# A nanobody against FabG

The starting design is a nanobody that rests its three CDR loops and part of its framework against a largely helical surface of FabG, a 3-oxoacyl-(acyl-carrier-protein) reductase from the Bacteroidota/Chlorobiota group.

Target sequence: MNVININLGGTFRAIRSVLPFMYKKGFGRIINFSSIVAQKGVIGTSAYAASKSALWGMTKAIAAENAQKGITINNINLGYMNAGMTLNEVPENLREEIIKQNPSKKLGDLENVYKTVKYLMDTEYINGTSIDLNGGLL

Starting nanobody: QVQLQESGGGLVQAGGSLRLSCAASGSNFSEMIAGWYRQAPGKQREFVAISIGTWGGEAGSVKGRFTISRDNAKNTVYLQMNSLEPEDTAVYYCNVLQGPFSYWGQGTQVTVSA

Co-folded model of the target and the binder:
Amino acid sequence: MNVININLGGTFRAIRSVLPFMYKKGFGRIINFSSIVAQKGVIGTSAYAASKSALWGMTKAIAAENAQKGITINNINLGYMNAGMTLNEVPENLREEIIKQNPSKKLGDLENVYKTVKYLMDTEYINGTSIDLNGGLL
Amino acid sequence: QVQLQESGGGLVQAGGSLRLSCAASGSNFSEMIAGWYRQAPGKQREFVAISIGTWGGEAGSVKGRFTISRDNAKNTVYLQMNSLEPEDTAVYYCNVLQGPFSYWGQGTQVTVSA
């Protein structure tokens, strides 16, 4: 599948390139993202679920392999955000439906992404996990 | 240690544009999560924009007018501010997260006159 290969392959290459540096420092924080909104628009719930599952498996393995090296690796799975990509890539007629279908009945605030990133950066005992930041969307 | 230097603020008339810069020194910028906050006198600090790797975005209150971008080769994050309104008057702060640490710049004043 193109979505799985692109997301996993790109994320894995980025991780591989930074790990030697983190080994030298004895410290690292890797945070991977998936999103229901891509540059081509909404990728659908099945593609979103597949992307999260592939990222989750890779993340668990890398977390276990590097746990004693001061490195944590975690995922943030983004739903619909009140941000430029969602607002620019999702047609207006779909935005109302997206909001109605979201359990929170609103788009996510980007400050919540910042807070979640800081939380993962600060919390060393969180390692190998995935956080759904999507207002209760599946 | 990461040190941040903001620039690009100033006085501008409503409808005008400014571009803020935040240059980071002392570390590899590609490892940093960067953002912009603002604080008007007597108000709480307000989130404006975030840049994470190749991903980023702006708060809904400034959507369509402000754009965050970064240049990893220059260790710099930018905030392009268009269609400025008097309500955008504030001190703008750059914030960078690296490892367990959060770094703040000293701020740059943006004043938008009617």

Numbering runs sequentially along each chain, not by an antibody scheme. All structures and binding changes here are computational predictions, not measurements.

Most contacts fall on the target helix running from L110 to D122. At one end, the binder's F47, I50 and W55 gather around target L110. In the middle, binder Y37, I50 and L97 lie against target Y114, which also forms a hydrogen bond with binder N95. Farther along, binder I33 meets target M121, while binder P100 rests on F27 in a target loop.

## The surface facing the helix

The first variant carries I33R in CDR1 and is predicted to bind much worse than the starting design. Isoleucine offers target M121 a compact, nonpolar partner. Arginine is long and charged, so it is probably hard to accommodate there, although the variant has no reliable pose to confirm this.

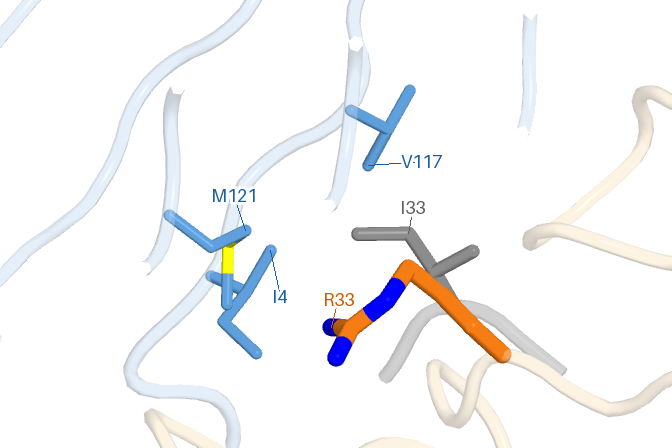
Binder edit I33R, with the old side chain in gray, the new one in orange and target I4, V117 and M121 in blue. Here and below, any dashes link polar atoms that lie close in one sampled model; the text goes by what most predictions agree on, which may be fewer bonds.

N95V, at the base of CDR3, is expected to reduce affinity. Valine has no polar side-chain group to replace asparagine's hydrogen bond with target Y114. That loss is a plausible cause, but the new binding geometry is uncertain.

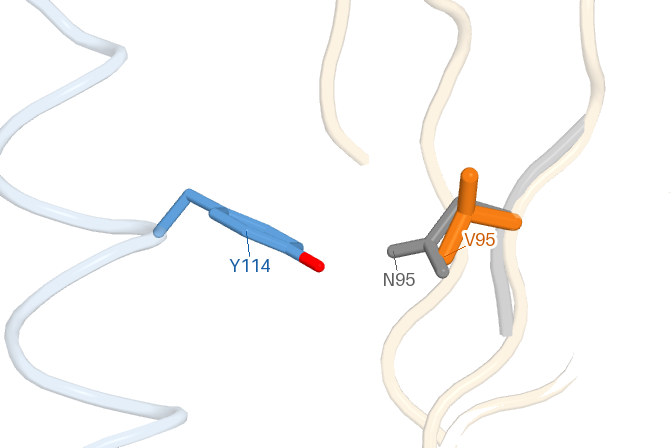
N95V beside target Y114, with the variant laid onto the earlier design's pose.

With I52F in CDR2, predicted binding is weaker. The isoleucine only grazes target F33, V113 and V117, which might suggest space to fill. Yet the phenylalanine variant cannot be placed with confidence, perhaps because a rigid ring does not fit that space.

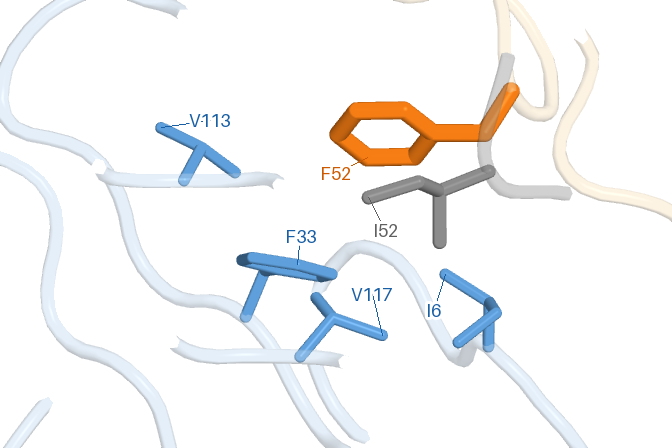
I52F among target I6, F33, V113 and V117.

Combining I33L, W55Y and N95Y is predicted to impair binding. The original residues contact target M121, L110 and V113, and Y114, respectively, so the whole length of the helix is affected. No dependable pose emerges, and no single edit can be blamed.

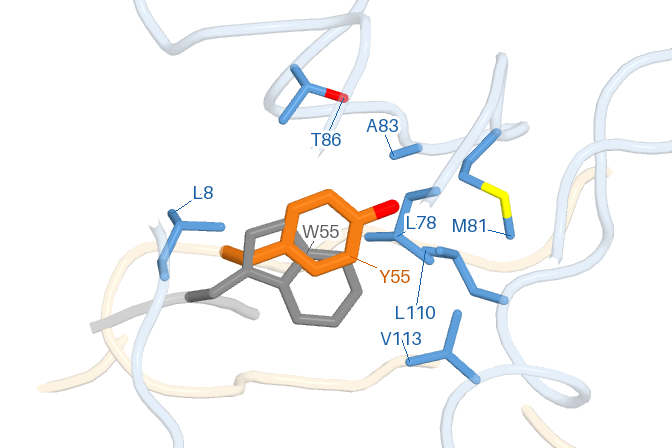
W55Y with nearby target residues, including L8, L78, L110 and V113.

I52P is expected to lower affinity. Proline restricts the backbone and removes its amide hydrogen, so it may distort CDR2 where isoleucine lightly touches target F33, V113 and V117. The pose is unresolved, but the two replacements tried here suggest that being nonpolar is not enough and that shape matters.

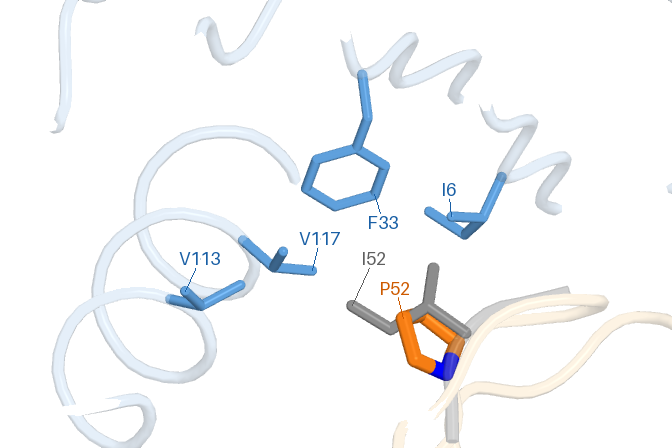
I52P near target I6, F33, V113 and V117.

## CDR3 and the rim

S102E in CDR3 leaves predicted binding about the same. Serine brushes target Y114 and K118, whereas glutamate forms a hydrogen bond with Y114. A bond at the rim may only replace one made with water, which could explain the lack of gain. The edit is not kept.

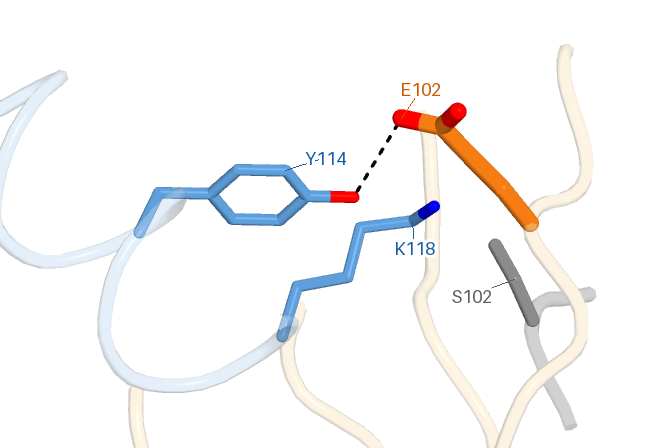
S102E beside target Y114 and K118.

A variant with E31M, W55Y and N95P is predicted to bind worse. Binder E31 has no steady partner at this stage, but W55 lies against target L110 and V113, and N95 bonds to target Y114. A smaller ring or the loss of that bond could matter, though three edits and an uncertain pose leave the cause open.

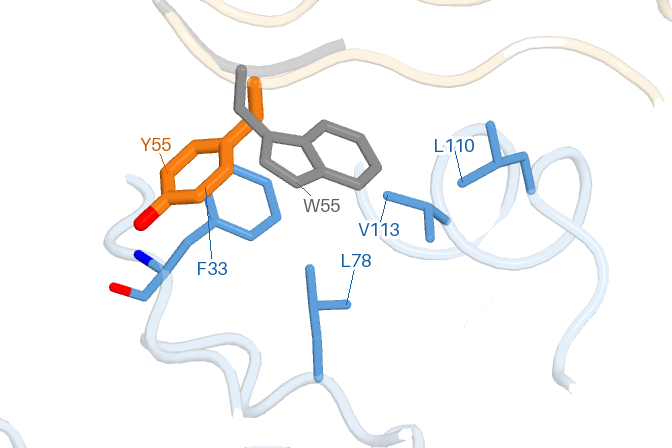
W55Y near target F33, L78, L110 and V113, with the variant laid onto the earlier design's pose.

Predicted binding is weaker with G99M. This glycine sits just within reach of target F27 and M121, both reasonable partners for methionine. The variant settles into no trustworthy arrangement, however, and the contacts do not explain the result.

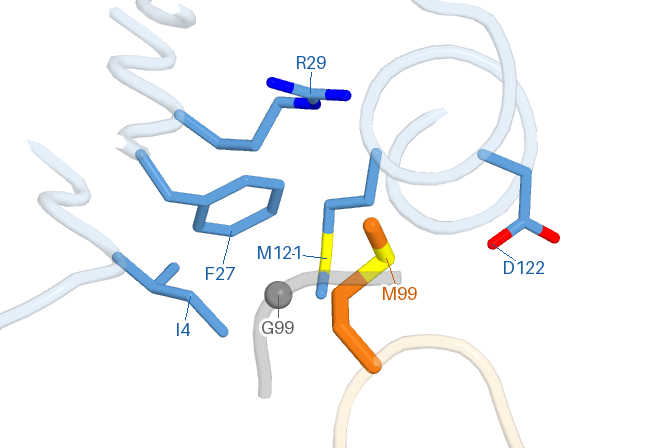
G99M with target residues including F27, M121 and D122.

L97Q is predicted to impair binding. Leucine lies against target Y114 and K118, whose ring and hydrocarbon stem offer nonpolar surface. A polar amide probably suits that surface less well, although its placement is unclear. The starting nanobody remains the best design so far.

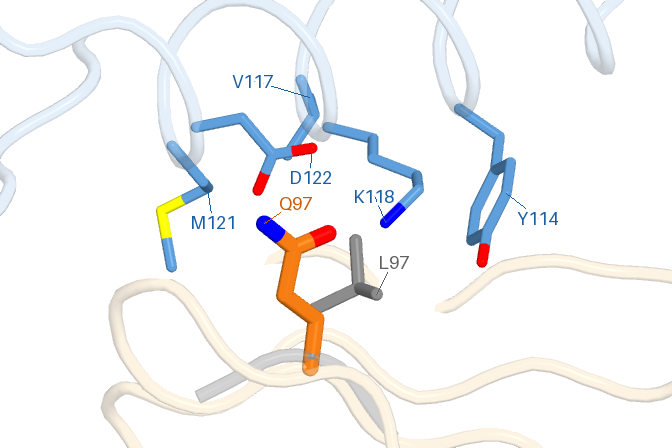
L97Q near target Y114, K118 and M121, with the variant laid onto the earlier design's pose.

## The two ends of the helix

I50L in CDR2 is predicted to improve binding. Leucine keeps isoleucine's contacts with target L110 and Y114 and also reaches V113. The two side chains are the same size, so moving the branch point outward seems to give a better fit.

Neighboring residues adjust too. Binder F47 gains target Y114, binder W55 trades target L110 for F33, and the backbone of binder E58 forms a hydrogen bond with that of target G84. This variant becomes the best design so far.

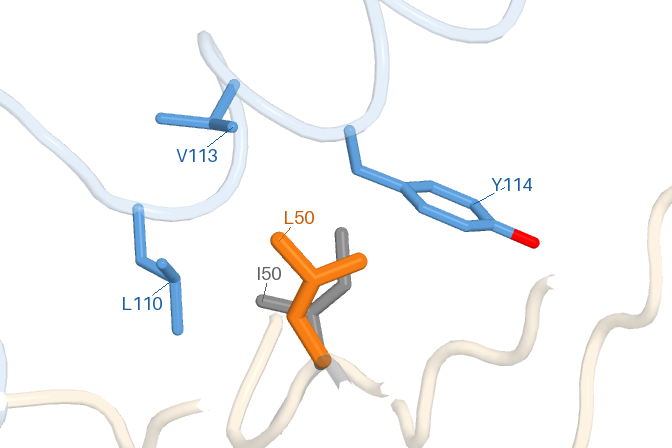
I50L against target L110, V113 and Y114.

Adding L97F is expected to enhance affinity greatly. Where leucine touches target Y114 and K118, phenylalanine lies farther along the helix, across K118, M121 and D122. Binder I33 and N95 gain a contact and a hydrogen bond, respectively, with target K118, and the backbone of binder G35 bonds to target Y114.

Some packing is lost: binder Y37 and N95 against target Y114, and binder W55 against target L78. The net benefit may therefore reflect a resettling of the interface as much as the ring itself. L97F is carried forward with I50L.

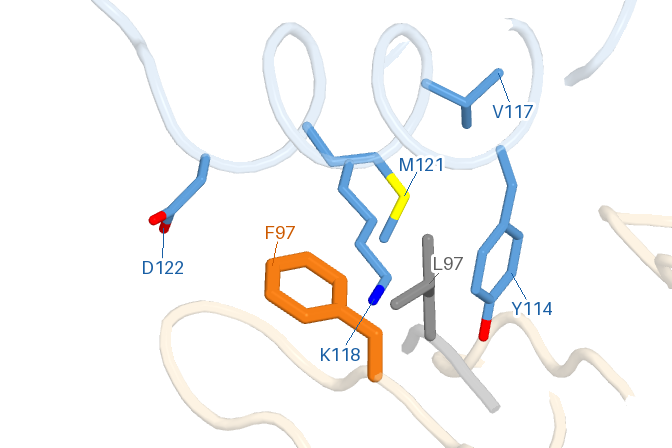
L97F alongside target Y114, V117, K118, M121 and D122.

With P100L, the nanobody is predicted to bind worse than the best design so far. Proline now only skims target D122, while leucine reaches target F27. Binder Y37 and N95 regain their packing against target Y114, but binder I33 loses target K118. This partly reverses the previous rearrangement, suggesting that proline helps by shaping the loop. P100 stays.

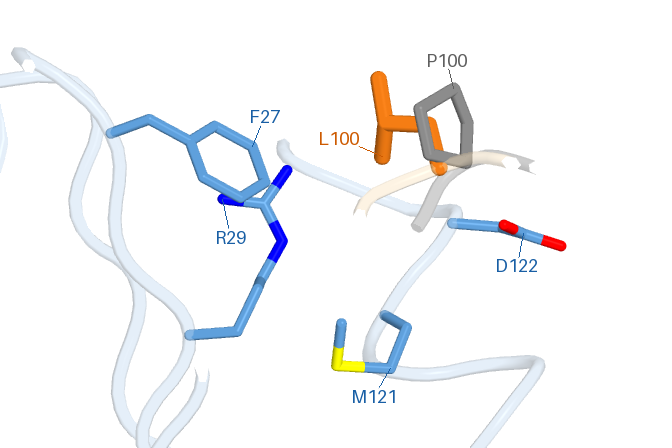
P100L near target F27, R29, M121 and D122, with the old binder laid onto the new pose.

## The patches flanking the helix

Together, G57D, G99V and F101S are predicted to strengthen binding. Binder G57 makes only slight contact with target L110. Aspartate fits against target A83, G84, M85 and L110 and forms hydrogen bonds with the backbone of G84 and M85. Its carboxylate is well suited to accepting such bonds from backbone amides.

In CDR3, V99 lies against target F27 and M121, where glycine only brushed D122. Methionine fared worse at this position, but it is longer and was tried in a different background. Binder position 101 has no steady contact before or after, and binder N95 loses its bond to target K118. All three edits are kept, and the gain cannot be assigned to any one.

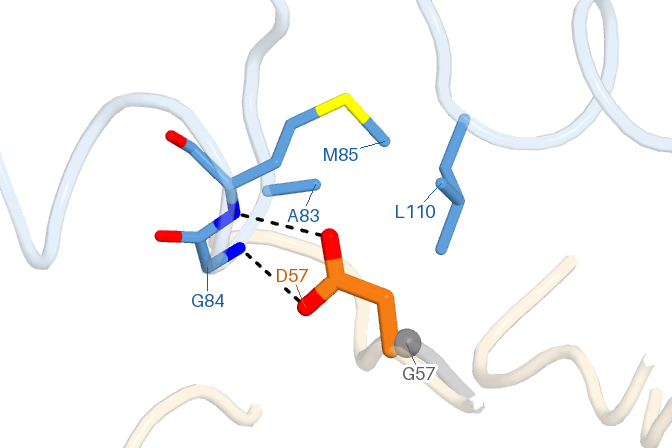
G57D beside target A83, G84, M85 and L110.

The combination of I33E, A34W and D57T is expected to reduce affinity sharply. It puts a charge where binder I33 nestles among target Y114, V117, K118 and M121. It also adds bulk where binder A34 grazes target Y114, and removes the carboxylate beside target G84 and M85. Any of these could contribute, and no credible pose separates them. The variant is dropped.

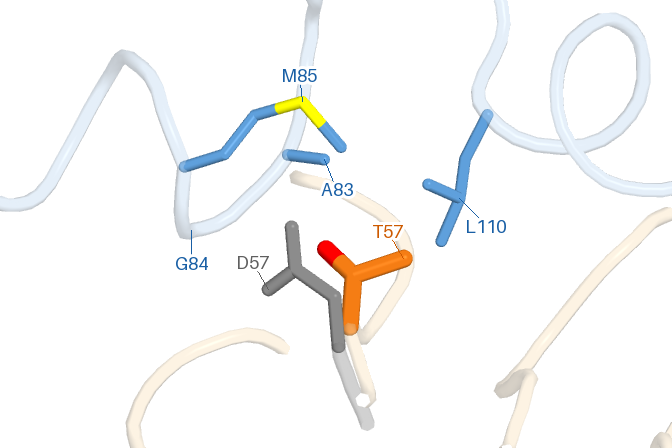
D57T near target A83, G84, M85 and L110, with the variant laid onto the earlier design's pose.

D57F alone gives weaker predicted binding. Phenylalanine still touches target M85 and L110 but loses the hydrogen bonds to the target backbone. Elsewhere, binder G35 loses its bond to target Y114, binder I52 loses target V117, and binder W55 shifts from target F33 to I6. Aspartate appears to help position the nanobody in a way that nonpolar bulk cannot, and it stays.

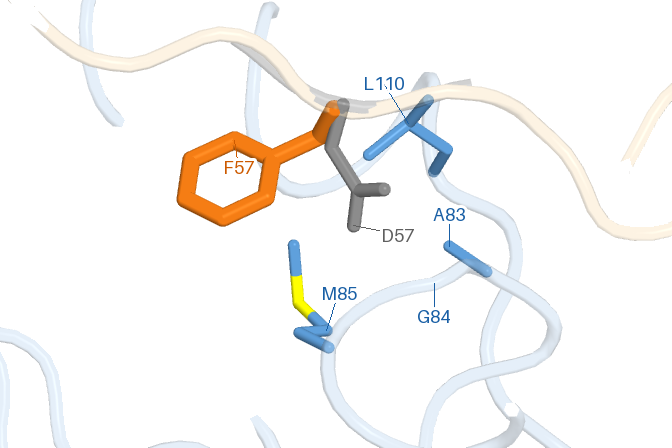
D57F beside target A83, G84, M85 and L110.

## CDR3 and CDR1 contacts

The reversal F97L leaves predicted affinity essentially unchanged. Leucine contacts target Y114, K118 and M121 instead of K118, M121 and D122, and binder I33 loses target K118. Given the large earlier effect of L97F, the edits added since may make the ring less necessary: an edit's value depends on its background. F97 is retained.

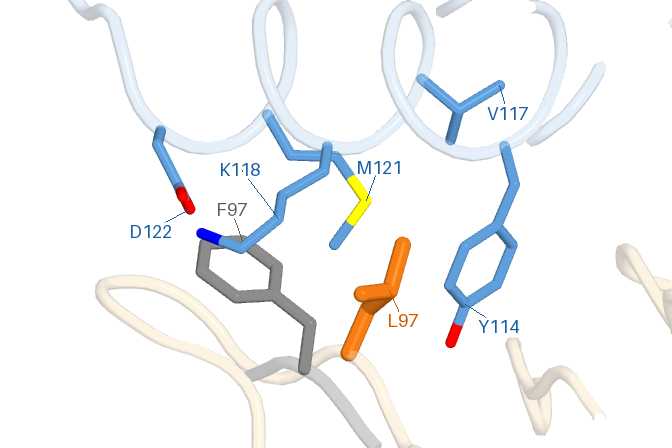
F97L alongside target Y114, V117, K118, M121 and D122.

With E31D in CDR1, the nanobody is predicted to bind about as well as before. Glutamate now touches target V3 and forms a salt bridge with target K25, while the shorter aspartate keeps only the V3 contact. The bridge apparently adds little, perhaps because water competes for both charges. E31 is retained.

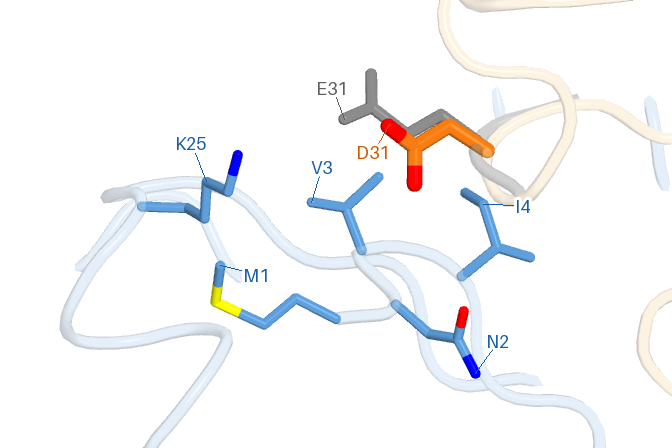
E31D near target M1, N2, V3, I4 and K25.

## The whole interface

The best design overall carries I50L, G57D, L97F, G99V and F101S. It is predicted to bind far better than the starting design, with a confidently modelled interface.

Final nanobody: QVQLQESGGGLVQAGGSLRLSCAASGSNFSEMIAGWYRQAPGKQREFVALSIGTWGDEAGSVKGRFTISRDNAKNTVYLQMNSLEPEDTAVYYCNVFQVPSSYWGQGTQVTVSA

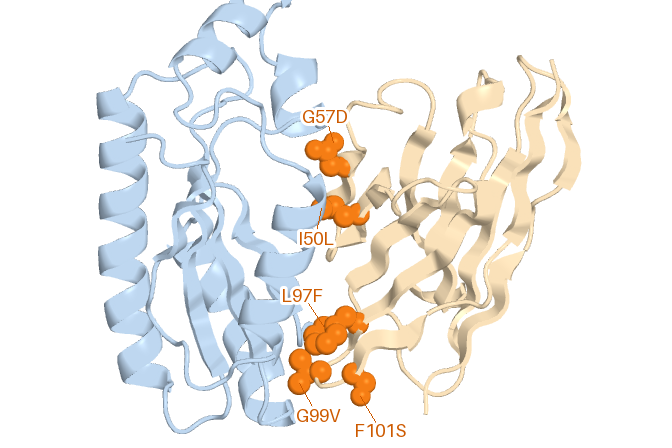
The final complex, with the target in pale blue, the binder in pale orange and the side chains that differ from the start as orange spheres.

The predictions favor a binder that covers the target's L110 to D122 helix with well-fitted nonpolar side chains. On the binder, that means isoleucine at 33 and 52, leucine at 50, and phenylalanine or, in the final background, leucine at 97. Binder F47, W55 and V99 extend this surface, though their separate contributions are untested, and proline is preferred to leucine at 100.

The favored polar groups have specific partners: binder N95 bonds to target Y114, and binder D57 to the backbone of target G84 and M85. The backbones of binder G35, E58 and G60 add bonds to target Y114, G84 and N82, respectively. Polar contacts from binder positions 31 and 102 make little predicted difference.

The predictions argue against a charge at binder position 33, a polar amide at 97, phenylalanine or proline at 52, and trading the hydrogen bonds at 57 or 95 for nonpolar side chains.